Interviewer: The starting design is a nanobody against a putative XRE family transcriptional regulator from Ancylobacter, with each chain numbered sequentially.

Target: MPIPGFLCQAARTLLNVSQAWLWHQAAVSKKTINDFENGFLEPSDEIIGRIRRALEAGGAQFVFGEDVLGVVVYRSNEEESLSSRSAKRRTR

Starting nanobody: QVQLVESGGGLVQPGGRLRLSCAASGFTFSLYIMQWYRQSPGTERELVAAIAPDGSLTDYGDSVKGRFTISRDNAKTTVYLEMNSLKPEDTATYYCSADRGSIEYWGRGTQVTVSS

How does it sit?

Designer: All structures and binding effects here are computed, not measured. The binder's Ile33, in CDR1, lies against the target's helical Ala20, Trp23 and His24. In CDR2, Ala50, Leu57 and Asp59 surround that tryptophan, and Pro53 meets His24. Asp59 also touches target Ser29 and hydrogen-bonds to the Lys30 backbone.

From the framework, Tyr37 hydrogen-bonds to target Lys30, Leu47 rests against it, and Asp62 meets Lys31. In CDR3, Asp99 hydrogen-bonds to target Ser18, while Gly101 pairs with that serine backbone to backbone.

Interviewer: What do the binder replacements L31Q, Y32W and L57Y do?

Designer: This candidate is predicted to bind worse than the start. Neither CDR1 position has a lasting target contact, before or after. Tyr57 meets target Trp23 just as leucine does, so the larger ring gains no new partner. The contacts don't explain the decline.

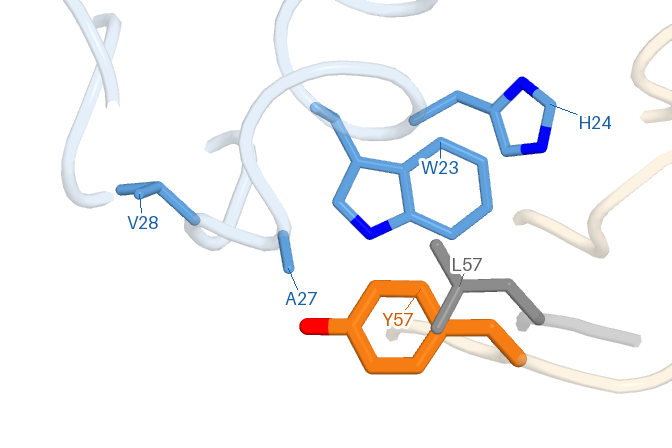
L57Y beside target Trp23, His24, Ala27 and Val28, with the old side chain gray, the new one orange and target residues blue. The close-ups each come from a single predicted structure, whose polar contacts are dashed; some don't hold up in repeat predictions, and the text doesn't count them.

Interviewer: What about Y32E, A50V, D59E and R100F?

Designer: Predicted affinity decreases sharply from the start, and the binder has no reliable placement. Originally, its Ala50 and Asp59 both touch target Trp23, while Tyr32 and Arg100 have no steady partner. Enlarging two neighbors of the tryptophan could crowd it, but no replacement is isolated.

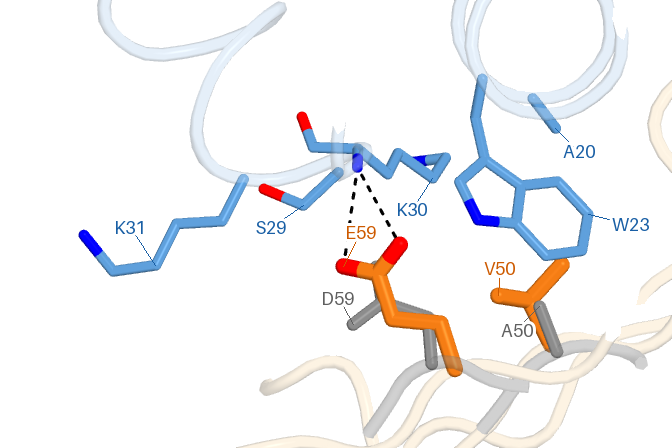
D59E and A50V near target Trp23, Ser29, Lys30 and Lys31.

Interviewer: And L57M with T58V?

Designer: The pair is predicted to boost binding and becomes the best design so far. Where Leu57 meets only target Trp23, Met57 also reaches His24 and Ala27. Its flexible, unbranched side chain plausibly follows the helix surface better. Binder position 58 only grazes Trp23 either way, so the contacts point toward methionine, although the two arrive together.

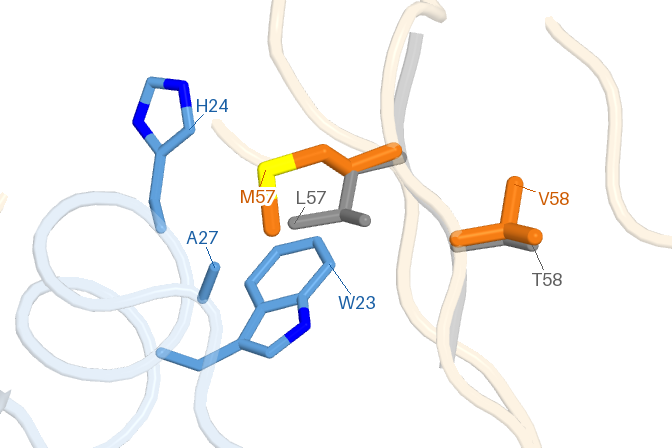
L57M and T58V with target Trp23, His24 and Ala27.

Interviewer: With those carried forward, how do P53L, G101N and S102L fare?

Designer: They rank far lower, with no dependable pose. Beforehand, the binder's Pro53 touches target His24, Gly101 bonds to Ser18, and Ser102 meets Asn16 and shares a backbone hydrogen bond with Arg90. Proline restrains a loop and glycine permits unusual bends, so replacing both may reshape two contact loops.

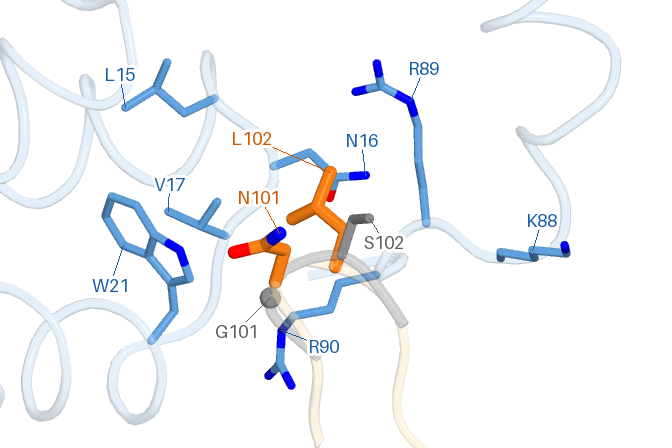
G101N and S102L laid onto the earlier pose, near target Asn16, Val17, Trp21 and Arg90.

Interviewer: What happens with A52V and G101A?

Designer: That combination is computed to be unfavorable relative to the best design so far. Binder Val52 presses against target Trp23 and His24, which alanine only brushes. Ala101 keeps the backbone pairing with target Ser18 and adds another hydrogen bond to it. The extra contacts don't account for the loss, though the added bulk might bring strain.

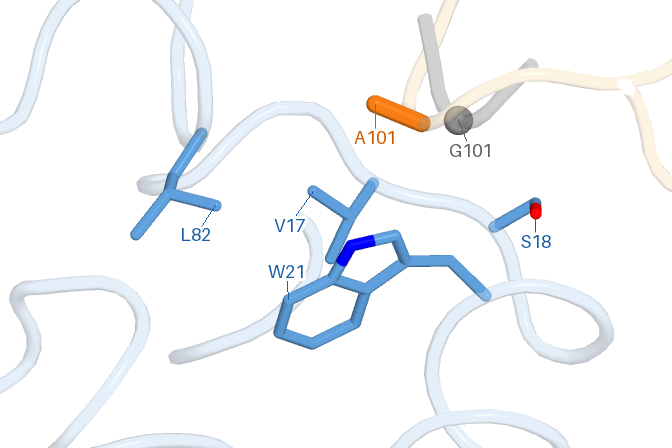
G101A beside target Val17, Ser18 and Trp21.

Interviewer: How about M57D and D59E?

Designer: These are predicted to diminish binding greatly, leaving the pose uncertain. The binder gives up the methionine covering target Trp23, His24 and Ala27 for a short, charged side chain that is costly to bury. That is a plausible cause, but the aspartate bonding to the target's Lys30 backbone changes too.

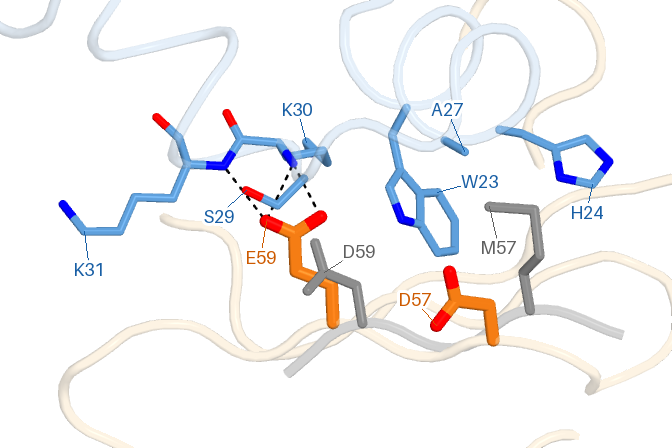
D59E and M57D near target Trp23, His24, Ala27 and Lys30.

Interviewer: What comes of L31S, V58F, D59E and R100S?

Designer: Predicted affinity increases, making this the best design so far. Binder Glu59 keeps aspartate's contacts, and its longer reach adds hydrogen bonds to target Trp23 and the Lys31 backbone, plus closer contact with Lys30. Binder Asp62 loses touch with Lys31. Phe58 still only skims Trp23, and positions 31 and 100 remain without steady partners.

Credit can't be assigned among the four, but glutamate at 59 is evidently tolerated here, despite appearing in two much poorer candidates.

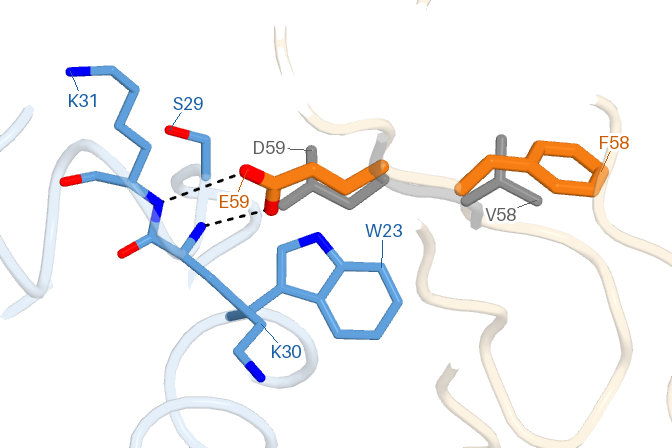
D59E and V58F with target Trp23, Ser29, Lys30 and Lys31.

Interviewer: Building on that, what do A50G, A52S and E59D give?

Designer: The candidate ranks higher again and takes over as the best design so far. Binder Gly50 has only slight contact with target Trp23, less than alanine has, and Ser52 remains at the fringe of Trp23 and His24. Returning to Asp59 surrenders glutamate's extra bonds but keeps the Trp23 and Ser29 contacts and the Lys30 backbone bond. Binder Gln35 also loses a hydrogen bond to Lys30.

These thinner contacts don't explain the gain. Perhaps glycine gives the tryptophan room to settle.

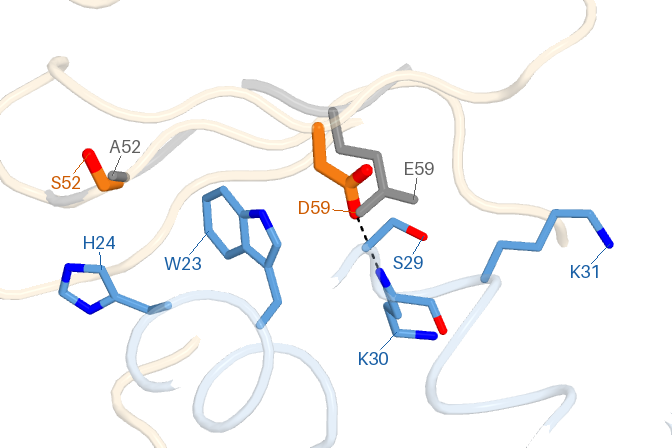
E59D and A52S near target Trp23, His24, Ser29 and Lys30.

Interviewer: From there, what about F58K, G101V and S102Y?

Designer: The result is predicted to bind far worse, and its position on the target is unresolved. Before the change, binder Phe58 and Ser102 only lightly touch target Trp23 and Asn16, respectively, whereas Gly101 bonds to Ser18. A branched valine beside a bulky tyrosine may obstruct that close backbone approach.

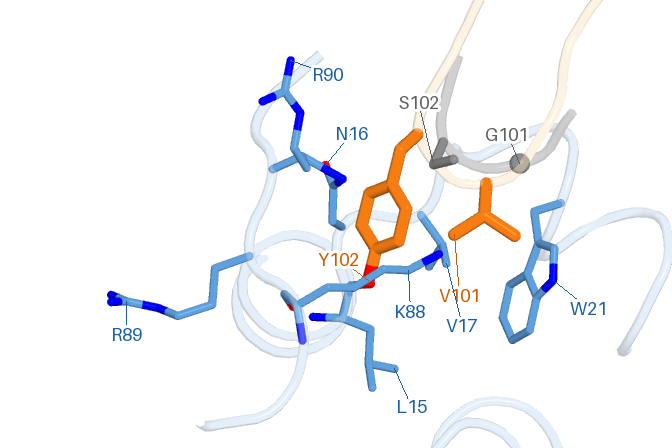
G101V and S102Y laid onto the earlier pose, near target Asn16, Val17 and Trp21.

Interviewer: And I33V, Q35L, S52D and F58Y?

Designer: Together they are computed to be strongly unfavorable, with no convincing binding arrangement. Valine shortens the binder's Ile33, which spans target Ala20, Trp23 and His24. Leucine removes Gln35's polar group near Ala20 and Lys30, aspartate puts charge beside Trp23 and His24, and tyrosine alters a marginal Trp23 contact. Several of these could contribute.

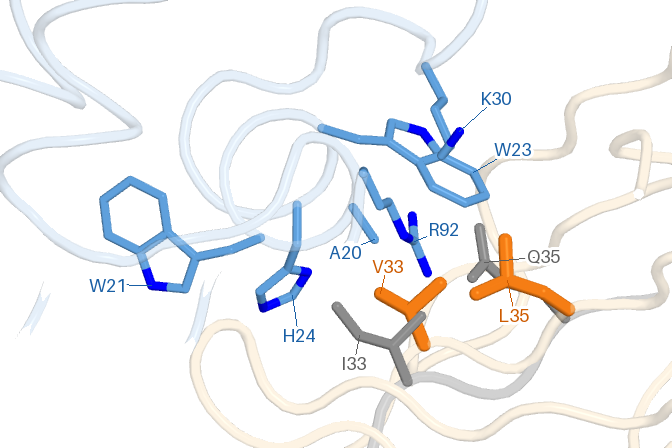
I33V and Q35L near target Ala20, Trp23, His24 and Lys30.

Interviewer: Where do S52T, G101W and S102I land?

Designer: Far lower in the ranking than the best design so far, and without a trustworthy pose. Binder Ser52 and Ser102 make only glancing contacts, and both acquire branched side chains. Tryptophan replaces the glycine paired with target Ser18, where a large ring is probably hard to accommodate.

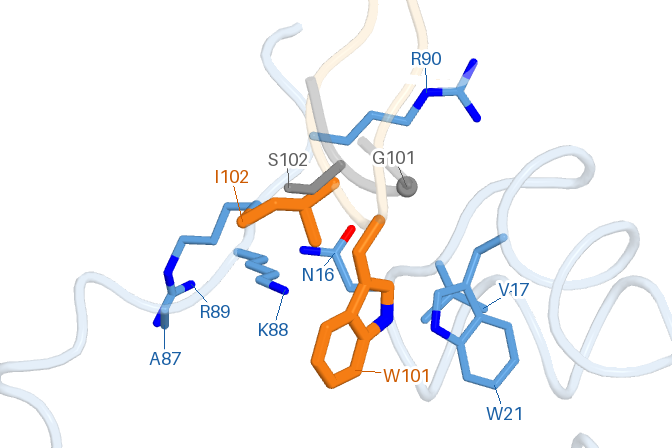
G101W and S102I near target Asn16, Val17, Trp21 and Arg90.

Interviewer: What is the effect of D59N, D99N and G101N?

Designer: Predicted affinity decreases steeply, and no clear pose emerges. All three original binder residues make hydrogen bonds: Asp59 to the target's Lys30 backbone, the others to Ser18. Asparagine resembles aspartate in size but is neutral and swaps an acceptor oxygen for a donor group. That might weaken both anchors, though losing glycine could also be responsible.

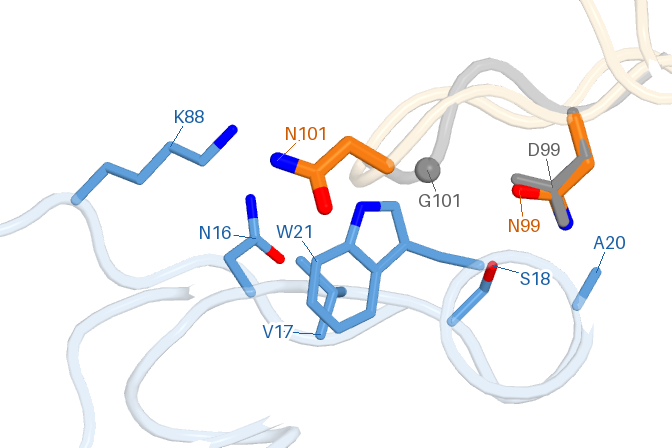
G101N and D99N laid onto the earlier pose, near target Val17, Ser18, Ala20 and Trp21.

Interviewer: How do I33F, D59M and D99Q compare?

Designer: They are predicted to diminish binding severely, and the model can't place the binder with confidence. Phenylalanine may be too large for Ile33's space against target Ala20, Trp23 and His24. Methionine cannot reproduce Asp59's side-chain hydrogen bonding, and glutamine changes both reach and charge opposite target Ser18.

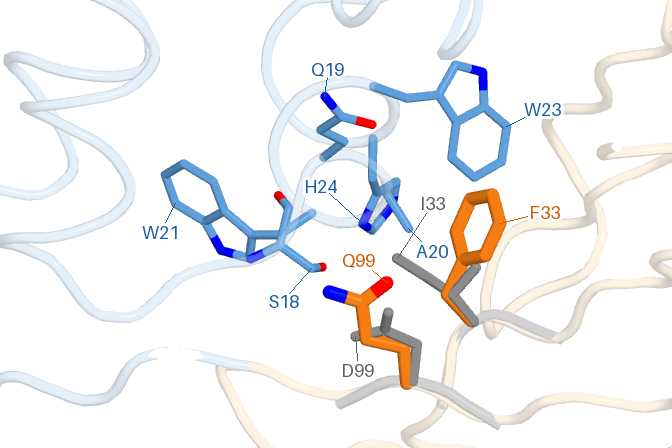
I33F and D99Q laid onto the earlier pose, near target Ser18, Ala20, Trp23 and His24.

Interviewer: What about S52N, M57L and I103Q?

Designer: This candidate is predicted to bind much worse. Binder Leu57 retains target Trp23 but loses methionine's reach to His24 and Ala27, mirroring the earlier gain. Asn52 leans into Trp23 and His24, as valine does in another lower-ranked candidate, hinting that fuller contact there is no advantage. Binder position 103 has no steady contact in either form.

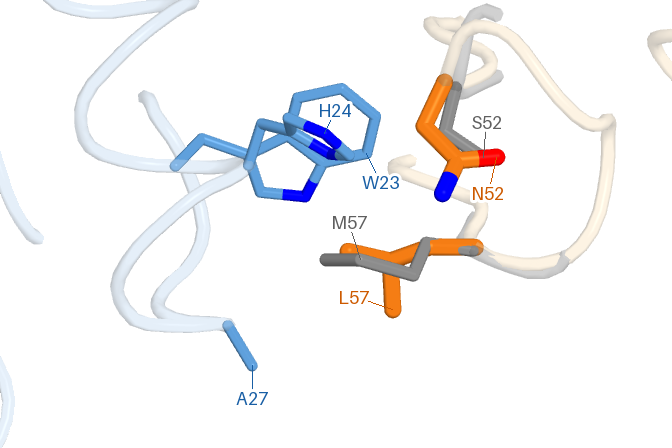
M57L and S52N with target Trp23, His24 and Ala27.

Interviewer: And I33N, G50I, D59G and D99S?

Designer: The set is computed to be highly unfavorable, with no settled pose. In the binder, a polar asparagine replaces Ile33's nonpolar surface, and isoleucine adds bulk beside target Trp23. The carboxylates facing the target's Lys30 backbone and Ser18 both disappear. Too much changes to single out a cause.

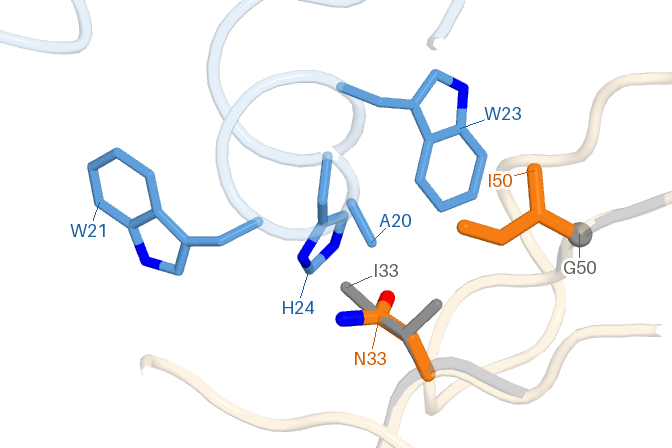
I33N and G50I laid onto the earlier pose, near target Ala20, Trp23 and His24.

Interviewer: What do I33V and D99S do as a pair?

Designer: They rank far lower than the best design so far, again with an uncertain placement. Valine is one carbon short of the isoleucine covering target Ala20, Trp23 and His24. Serine is neutral and may not reach target Ser18 as aspartate does. Even modest trimming seems costly at one or both binder positions.

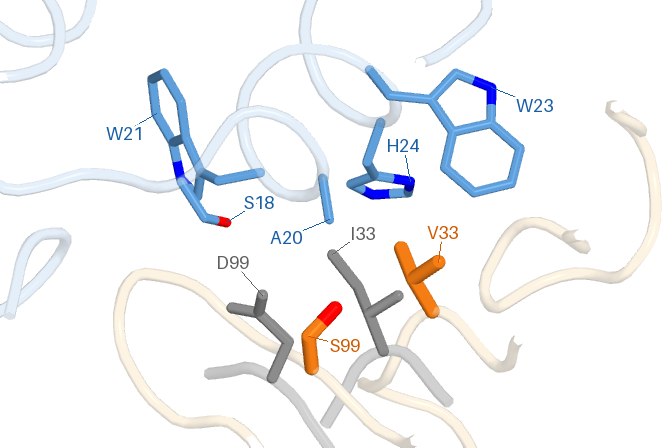
I33V and D99S near target Ser18, Ala20, Trp23 and His24.

Interviewer: Which design comes out best overall?

Designer: The candidate that introduces A50G, A52S and E59D. Relative to the start, it carries L31S, A50G, A52S, L57M, T58F and R100S. It is predicted to bind far better, with a confidently modelled interface.

Its sequence is: QVQLVESGGGLVQPGGRLRLSCAASGFTFSSYIMQWYRQSPGTERELVAGISPDGSMFDYGDSVKGRFTISRDNAKTTVYLEMNSLKPEDTATYYCSADSGSIEYWGRGTQVTVSS

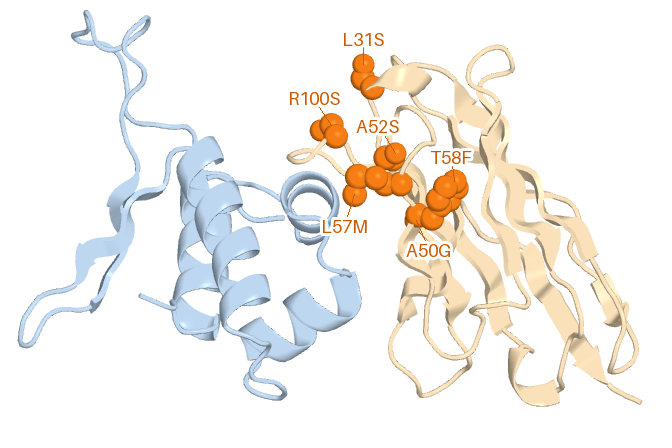
The whole final complex, with the target pale blue, the binder pale orange and side chains that differ from the start as orange spheres.

Interviewer: So what does this target want from a binder?

Designer: The predictions favor close-fitting nonpolar cover for the target's Ala20, Trp23, His24 and Ala27, supplied by binder Ile33, Pro53 and the flexible Met57, with Leu47 against target Lys30. They favor hydrogen bonds on either side: an acidic residue at binder position 59 for the Lys30 backbone, and Asp99 and Gly101 for target Ser18. The best design has aspartate at 59, though glutamate can also fit.

Small residues at binder positions 50 and 52 appear preferable, and extra contacts alone don't guarantee a higher rank. The predictions argue against bulk at 50, 52 or 101, charge at 57, resizing Ile33, and neutralizing 59 or 99. Because the replacements always come in groups, each preference remains an inference.